# An antibody Fv against UPF0235 protein KDB86_05025

The starting design is an antibody Fv, with a heavy and a light variable domain, set against the strands and loops of the Actinomycetota protein KDB86_05025, or possibly one domain of it. All structures and outcomes here are computed, so every binding verdict is a prediction from a modeled interface, not a measurement.

Target sequence: MRFTIRVKPRSKRPFVGGSWGQDTLIVSVAAPAVDGKANAAVVAALSEALNVTLRQVHIVAGHRVRIKLIEVLDPPADLAARISELLVAAR

Starting design: VH: DVQLVESGGGLVQPGGSRKLSCAASGFTLSDYYMHWVRQAPEKGLEWVAYITAFLSVTYYADTVKGRFTISRDNPKNTLFLQMTSLRSEDTAMYYCARQLISRAVFTYAMDVWGAGTTVTVSS VL: DIQLTQSPASLAVSLGQRVTISCRASESVFEFDVDDLQWYQQKPGQPPKLLIYAASNLESGVPARFSGSGSGTDFSLNIHPVEEDDIAMYFCQQGTESSVTFGGGTKLEIK

Modelled complex:
């Protein structure tokens, strides 16, 4: 299962919620937008918010930029519903 | 081999309907953003619509919004464009195209194109 | 929608020369750390072929004599040296979540 995210770097606390446009989930992380630290923080935040393991969450495209294509391997049956809930969640 | 094959074009009267198909082979269609792009005779390229991977969110050009519907059948690995209320200005070659997946960046580039199918809207 | 203006509309050059095709956007195409600006080649009777993505990235299998440059609103496709196989139409394209647009095209001919 694949979906897009927008990374919001340098946030005080990690948070997954809200949307950019109709289908792009906002992922806020404390790490700066550059290098692999931001990517690791993104994977960790999504793993927690989606209740999946770290090994299930992969960045498929956009490793070097703030808009990314994410894949969840072996997705639980409710993953699409969970993403839809997060898209409308406010902090 | 990665390939896209369009079908379903032909002659149609104004106000009519037509459903185009795009059969994908060599890749899983639901893993990619997929586009329809058209080109009127002796004219440039005009984007028509795209559908996102798996969540299947759809987007349309203003010129076709409300008249055209993009969809796909994941088990059949086939993309569709349902066209209704057709007008003479819809006469074009219709291409389906696959959005590029690049490790480094996310872009709306289209890396694989079909050969196209022609829709002619004429009285 | 972001309007893309290509120039020139057509040009003819000698084999071995350098060609520069310009694409200007009505507003910046830079968003989320990427200039989402592509270049395509289209030969008569064929679908478009991707040459360059994200302003300057050469697509696999495209000869190194093609290159892209620019940022924000002003972009260029360069061909050097021009070969006979390069006779085609060239299009720039940008994309956002809600809108994808193409430039009007540039016809390249060999003298």

Numbering is sequential along each chain. Antibody residues are marked heavy or light.

CDR-H3 hydrogen-bonds to the backbone of target Gly62, His63 and Arg64, while heavy Ile101 and Phe106 rest on the neighboring strands. CDR-H1 meets target Arg2, CDR-H2 reaches Met1, Gln22 and Asp23, and CDR-L1 covers Arg6, Trp20 and Val65 through Ile67. Each step is compared with the incumbent, the best design so far.

## Step 1: heavy Asp31Trp

What does a large aromatic do in place of this CDR-H1 acid?

Prediction: A large loss. Heavy Asp31 packs against target Arg2 and makes a backbone hydrogen bond with it, though it lies near the like-charged Glu71. With tryptophan, no reliable pose emerges. Bulk or the missing charge beside Arg2 may outweigh any relief from repulsion.

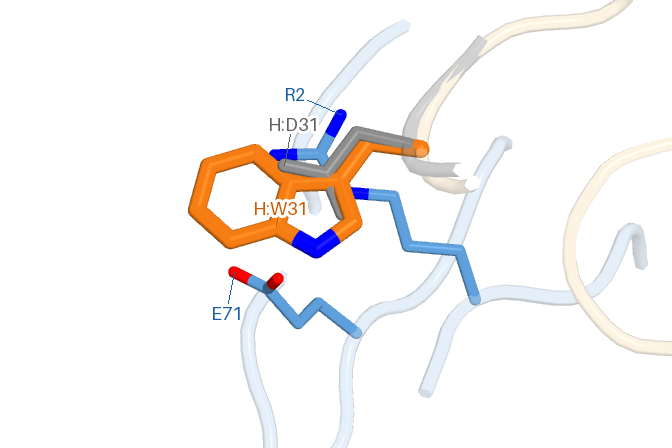
Heavy Asp31Trp is overlaid on the incumbent's pose near target Arg2 and Glu71, with the old side chain gray, the new one orange and the target blue. These views use one predicted model apiece and draw its polar contacts as dashes; the text goes by what most predictions agree on, which may be fewer bonds.

## Step 2: heavy Val105Arg

How does a long, positive side chain fare here in CDR-H3?

Prediction: Binding is expected to be much weaker. Heavy Val105 only grazes target Ala61, Gly62 and Val65, yet the arginine variant cannot be placed with confidence. This spot may lack room for a long, charged group.

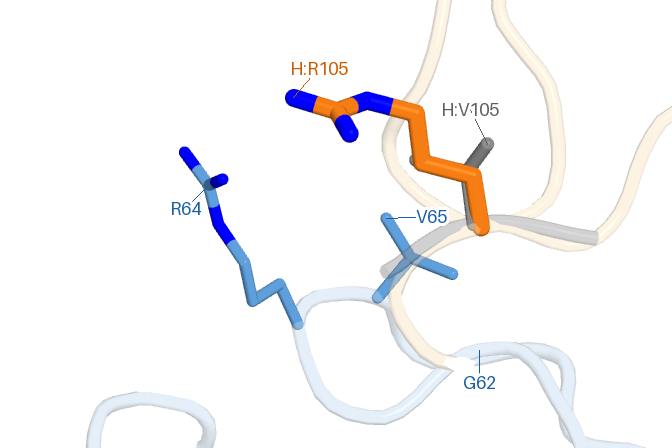
Heavy Val105Arg is overlaid near target Gly62, Arg64 and Val65.

## Step 3: heavy Tyr33Trp

What follows from enlarging this CDR-H1 ring?

Prediction: The variant is far inferior by the score. Heavy Tyr33 lightly touches target Thr4, Asp23 and Leu69. Tryptophan leaves the docking uncertain, perhaps because its double ring crowds the site.

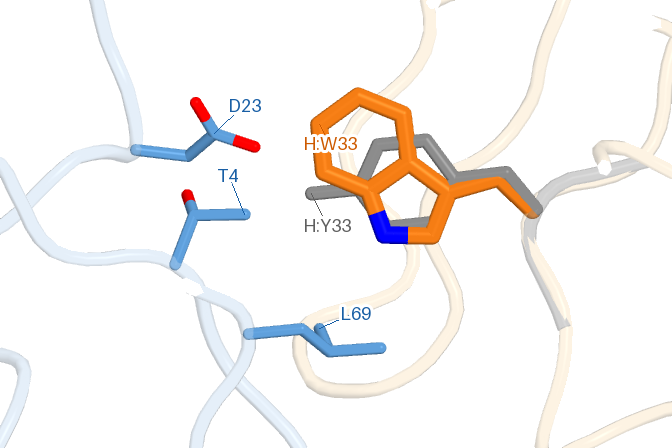
Heavy Tyr33Trp is overlaid near target Thr4, Asp23 and Leu69.

## Step 4: heavy Tyr33Arg

And if the same position takes a positive charge?

Prediction: Another large loss. Arginine could in principle pair with target Asp23, but the model finds no dependable arrangement. Both results suggest that a single aromatic ring suits this space.

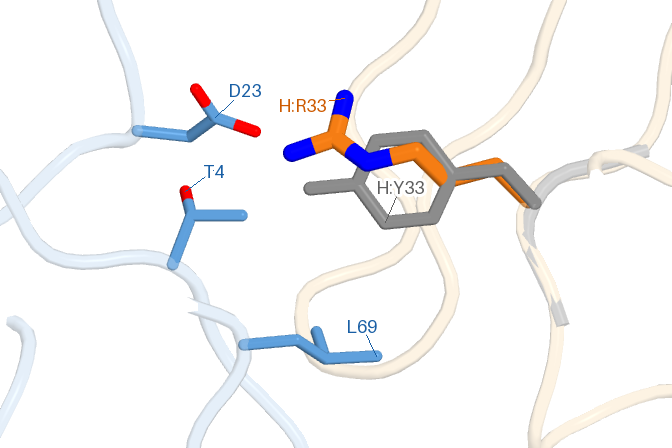
Heavy Tyr33Arg is overlaid near target Thr4, Asp23 and Leu69.

## Step 5: light Glu31Lys

What does reversing a charge in CDR-L1 do?

Prediction: A gain, and light Lys31 is carried forward. The glutamate merely brushes target Trp20, and the lysine has no consistent target contact, so the contacts do not explain the improvement.

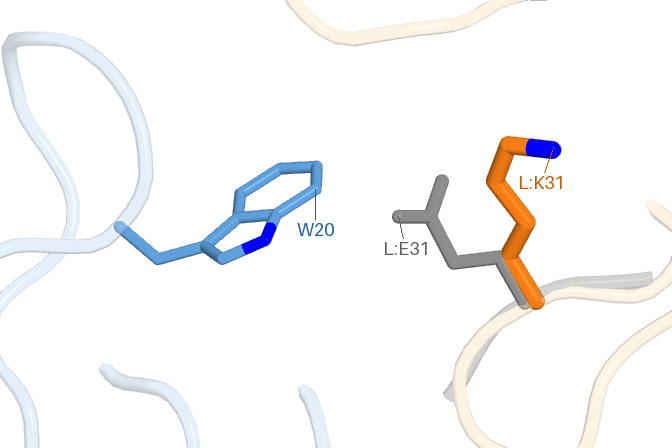
Light Glu31Lys is shown with target Trp20.

## Step 6: heavy Arg103Asn

How does a short, neutral amide do in CDR-H3?

Prediction: Binding is expected to weaken sharply. Heavy Arg103 packs on target His63 and pairs its backbone with Gly62 and His63. Asparagine has the same backbone groups but yields no trustworthy pose, suggesting that the side chain matters too.

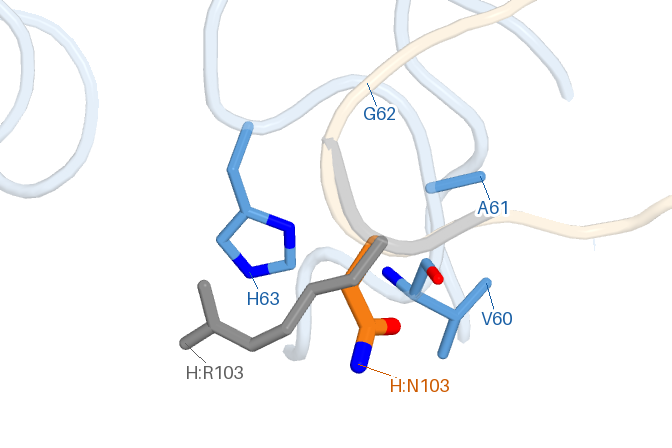
Heavy Arg103Asn is overlaid near target Val60, Ala61, Gly62 and His63.

## Step 7: heavy Ile101Thr + heavy Ser102Ala + light Phe32Arg

What happens when CDR-H3 and CDR-L1 change together?

Prediction: This is expected to be a far weaker binder. In the incumbent, heavy Ile101 rests on target Leu69, heavy Ser102 bonds to the Gly62 backbone, and light Phe32 lies against Arg6, Trp20 and Ile67. The variant has no settled placement. Reduced hydrophobic packing or repulsion from Arg6 could contribute, but no substitution can be singled out.

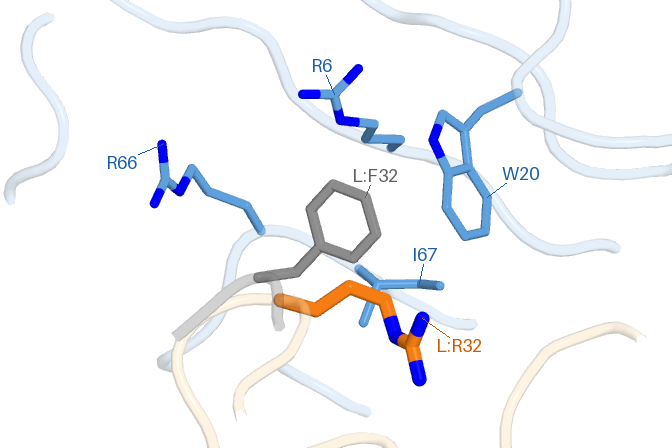
Light Phe32Arg is overlaid near target Arg6, Trp20, Arg66 and Ile67.

## Step 8: heavy Arg103Tyr

How does an aromatic ring compare with this CDR-H3 arginine?

Prediction: It brings a large loss. The model no longer docks the Fv convincingly, leaving the bonds to target Gly62 and His63 in doubt. Tyrosine and asparagine both lack arginine's charge and flexible reach, either of which may matter.

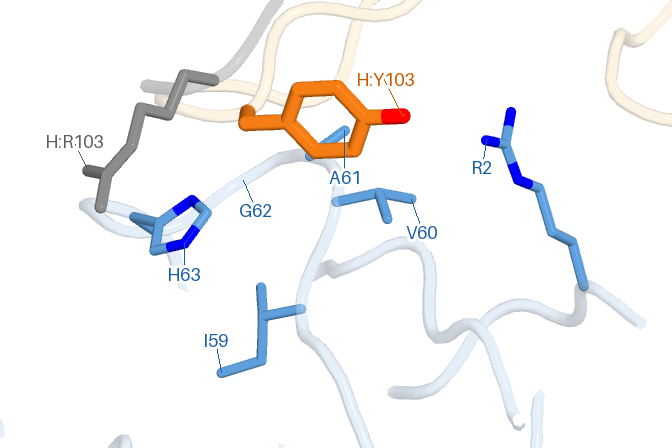
Heavy Arg103Tyr is overlaid near target Val60, Ala61, Gly62 and His63.

## Step 9: light Asp33Tyr

What comes of trading this CDR-L1 acid for a ring?

Prediction: The result is far inferior by the score. Light Asp33 packs on target Val65 and Arg66, forming both a salt bridge with Arg66 and a hydrogen bond to its backbone. Tyrosine cannot make that salt bridge, which may be why its pose is unresolved.

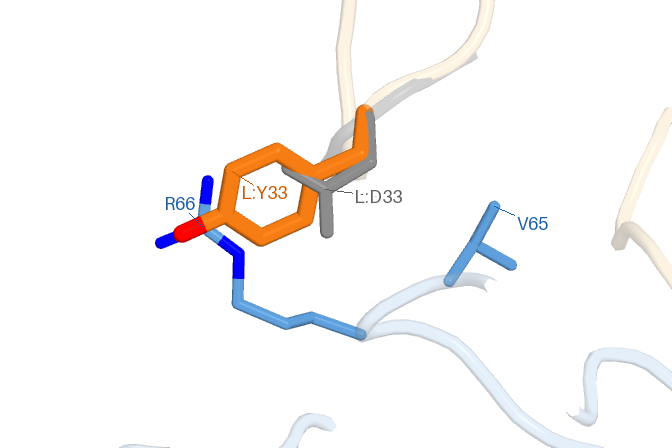
Light Asp33Tyr is overlaid near target Val65 and Arg66.

## Step 10: heavy Ala53Val

What do two extra carbons do in CDR-H2?

Prediction: A large gain, and heavy Val53 joins the incumbent. Alanine scarcely reaches target Arg2, whereas valine packs against it. Nearby, heavy Thr52 gains packing and a hydrogen bond with target Asp23, heavy Phe54 moves from target Met1 to Phe3, and heavy Leu55 leaves Phe3. Filling a small gap appears to reseat the loop.

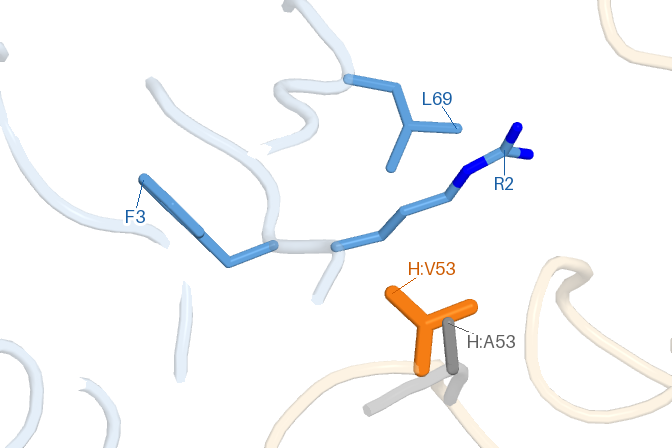
Heavy Ala53Val is shown with target Arg2, Phe3 and Leu69.

## Step 11: heavy Tyr33Phe + heavy Val53Ile + light Phe32Glu

How do two conservative substitutions and a new acid fare together?

Prediction: Binding is expected to be stronger, and all three are kept. Heavy Phe33 packs on target Thr4, as the tyrosine now does in the incumbent. Heavy Ile53 retains Arg2 and adds Leu69. Light Glu32 turns packing on Arg6 into a salt bridge, keeps Trp20 and Ile67, and adds Arg66. Heavy Leu55 also gains packing and a backbone hydrogen bond with Asp23. This step alone cannot divide the credit.

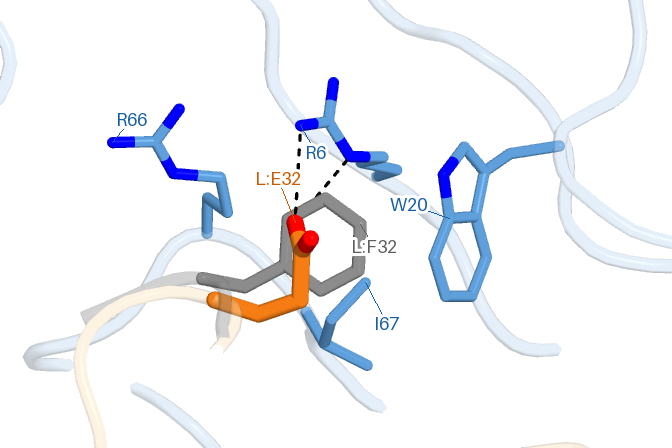
Light Phe32Glu is shown with target Arg6, Trp20, Arg66 and Ile67.

## Step 12: heavy Phe54Arg

What if this CDR-H2 ring becomes a charged side chain?

Prediction: A large loss. Heavy Phe54 sits among target Phe3, Ala80, Ile83 and Leu87. Arginine keeps Phe3 and Ile83 and hydrogen-bonds to Ser84 and the Ala80 backbone, but stops packing on Ala80 and Leu87. Polar bonds seem a poor exchange for filling this hydrophobic patch.

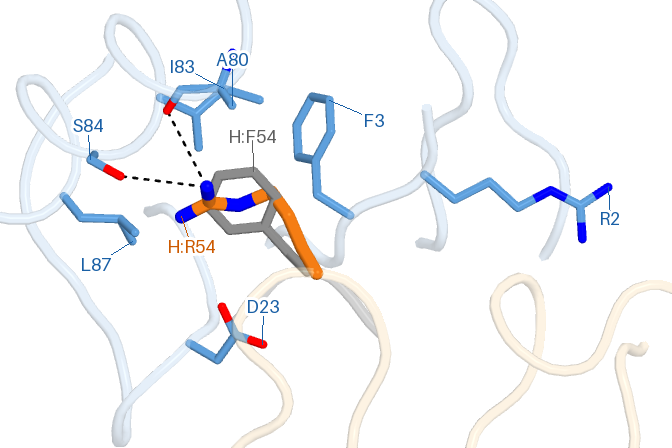
Heavy Phe54Arg is shown with target Phe3, Ala80, Ile83, Ser84 and Leu87.

## Step 13: heavy Arg103Lys

How does lysine compare at this CDR-H3 position?

Prediction: Binding is expected to be about the same, so arginine stays. Lysine preserves the backbone bonds to target Gly62 and His63 and the packing on His63, giving up one hydrogen bond to His63. Set beside asparagine and tyrosine, this suggests that a long, positive side chain is what counts.

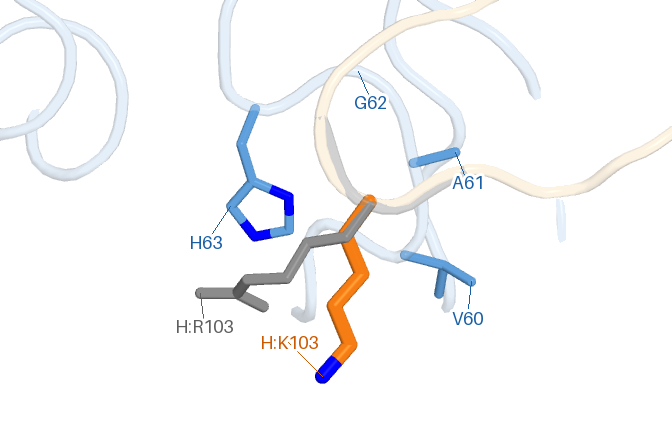
Heavy Arg103Lys is shown with target Val60, Ala61, Gly62 and His63.

## Step 14: heavy Phe54Ile + heavy Leu55Ala + heavy Phe106Leu

What is the effect of shrinking hydrophobic residues in CDR-H2 and CDR-H3?

Prediction: A much weaker binder is expected. Heavy Phe54 fills the patch around target Phe3, heavy Leu55 meets Asp23, and heavy Phe106 covers Thr4 and Ile67. The smaller set gives no credible complex. Lost packing is a plausible cause, though each substitution's share is unknown.

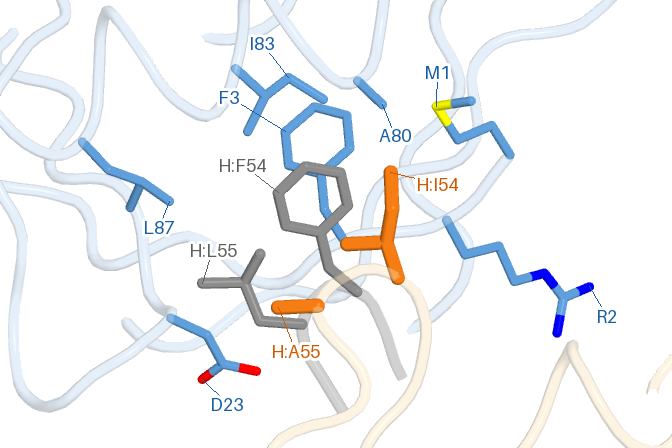
Heavy Phe54Ile + Leu55Ala is shown with target Phe3, Asp23, Ala80, Ile83 and Leu87.

## Step 15: heavy Leu55Tyr

How does a larger, more polar residue do here in CDR-H2?

Prediction: It is inferior by the score. Tyrosine keeps the backbone hydrogen bond with target Asp23 but stops packing there, instead reaching Ser84 and Leu87 and hydrogen-bonding to Ser84. Heavy Ile53 trades target Leu69 for Phe3. The new contacts may pull the loop from a better fit.

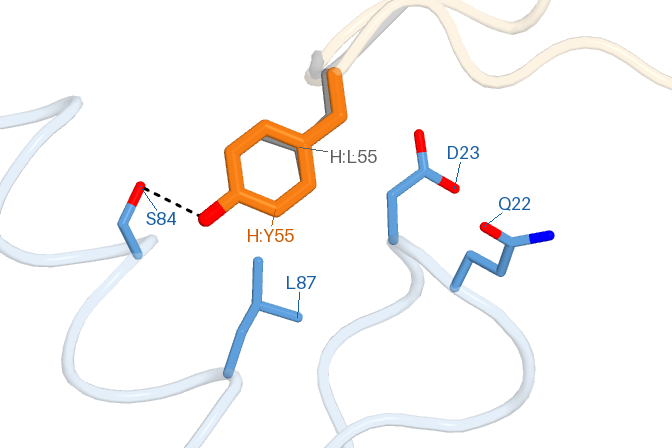
Heavy Leu55Tyr is shown with target Gln22, Asp23, Ser84 and Leu87.

## Step 16: heavy Ala104Phe + light Asp33Ser + light Val34Tyr

What results from adding rings to CDR-H3 and CDR-L1 while removing an acid?

Prediction: A loss. Heavy Phe104 keeps alanine's contacts with target Arg64 but drops the backbone bond to His63. Light Ser33 forfeits aspartate's bonds to Arg66 and only skims Arg64 and Val65, while light Tyr34 packs on Val65, which valine hardly touches. Light Glu32 gains a salt bridge with Arg66 but leaves Trp20 and Ile67, and heavy Ile53 leaves Leu69. Any of these shifts could contribute.

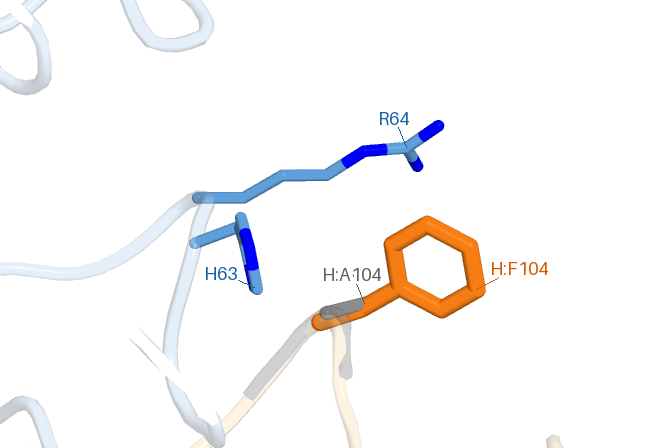
Heavy Ala104Phe is shown with target His63 and Arg64.

## Step 17: light Glu32Phe

What happens when this CDR-L1 position alone returns to phenylalanine?

Prediction: Binding is expected to be weaker. The ring packs on target Arg6, Trp20 and Ile67, but the Arg6 salt bridge and Arg66 contact disappear. This isolates a benefit of light Glu32, probably from matching the local positive charge.

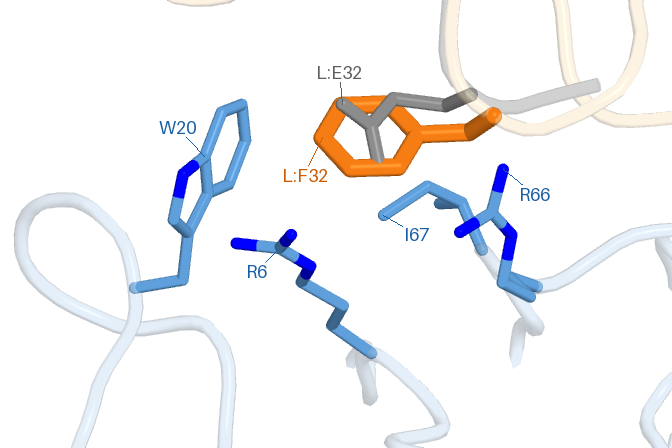
Light Glu32Phe is shown with target Arg6, Trp20, Arg66 and Ile67.

## The final design

The best design comes from step 11 and carries heavy Tyr33Phe + heavy Ala53Ile + light Glu31Lys + light Phe32Glu. Its interface is modeled with confidence, and its predicted binding is far stronger than that of the start.

Final design: VH: DVQLVESGGGLVQPGGSRKLSCAASGFTLSDYFMHWVRQAPEKGLEWVAYITIFLSVTYYADTVKGRFTISRDNPKNTLFLQMTSLRSEDTAMYYCARQLISRAVFTYAMDVWGAGTTVTVSS VL: DIQLTQSPASLAVSLGQRVTISCRASESVFKEDVDDLQWYQQKPGQPPKLLIYAASNLESGVPARFSGSGSGTDFSLNIHPVEEDDIAMYFCQQGTESSVTFGGGTKLEIK

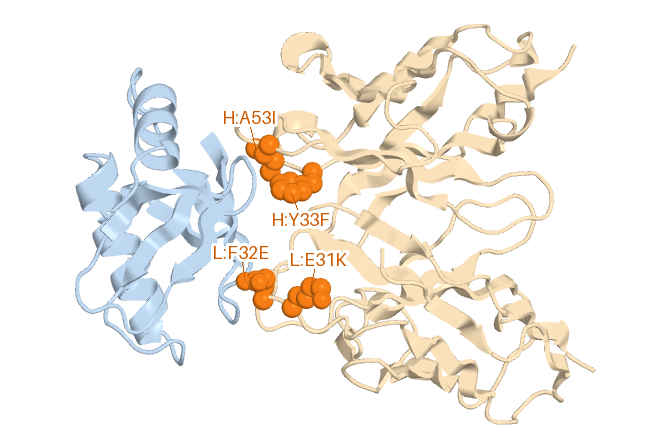
The final complex shows the target in pale blue, the Fv in pale orange and the side chains that differ from the start as orange spheres.

## What this target wants

The predictions favor acids at light 32 and 33, facing target Arg6 and Arg66, and a branched hydrophobic residue at heavy 53, against Arg2. They favor phenylalanine at heavy 54, in the patch formed by target Phe3, Ala80, Ile83 and Leu87, with leucine at heavy 55 beside Asp23.

In CDR-H3, they favor keeping the backbone pairing with target Gly62 through Arg64, with arginine or lysine at heavy 103. Heavy Ile101 and Phe106 supply packing, although neither is tested alone. Aspartate at heavy 31 and a single ring at heavy 33 suit the region around target Arg2 and Thr4, and lysine is preferred to glutamate at light 31 for no evident reason.

The predictions disfavor tryptophan at heavy 31 or 33, arginine at heavy 33, 54 or 105, neutral replacements at heavy 103 or light 33, and extra hydrogen bonds gained at the cost of hydrophobic fit.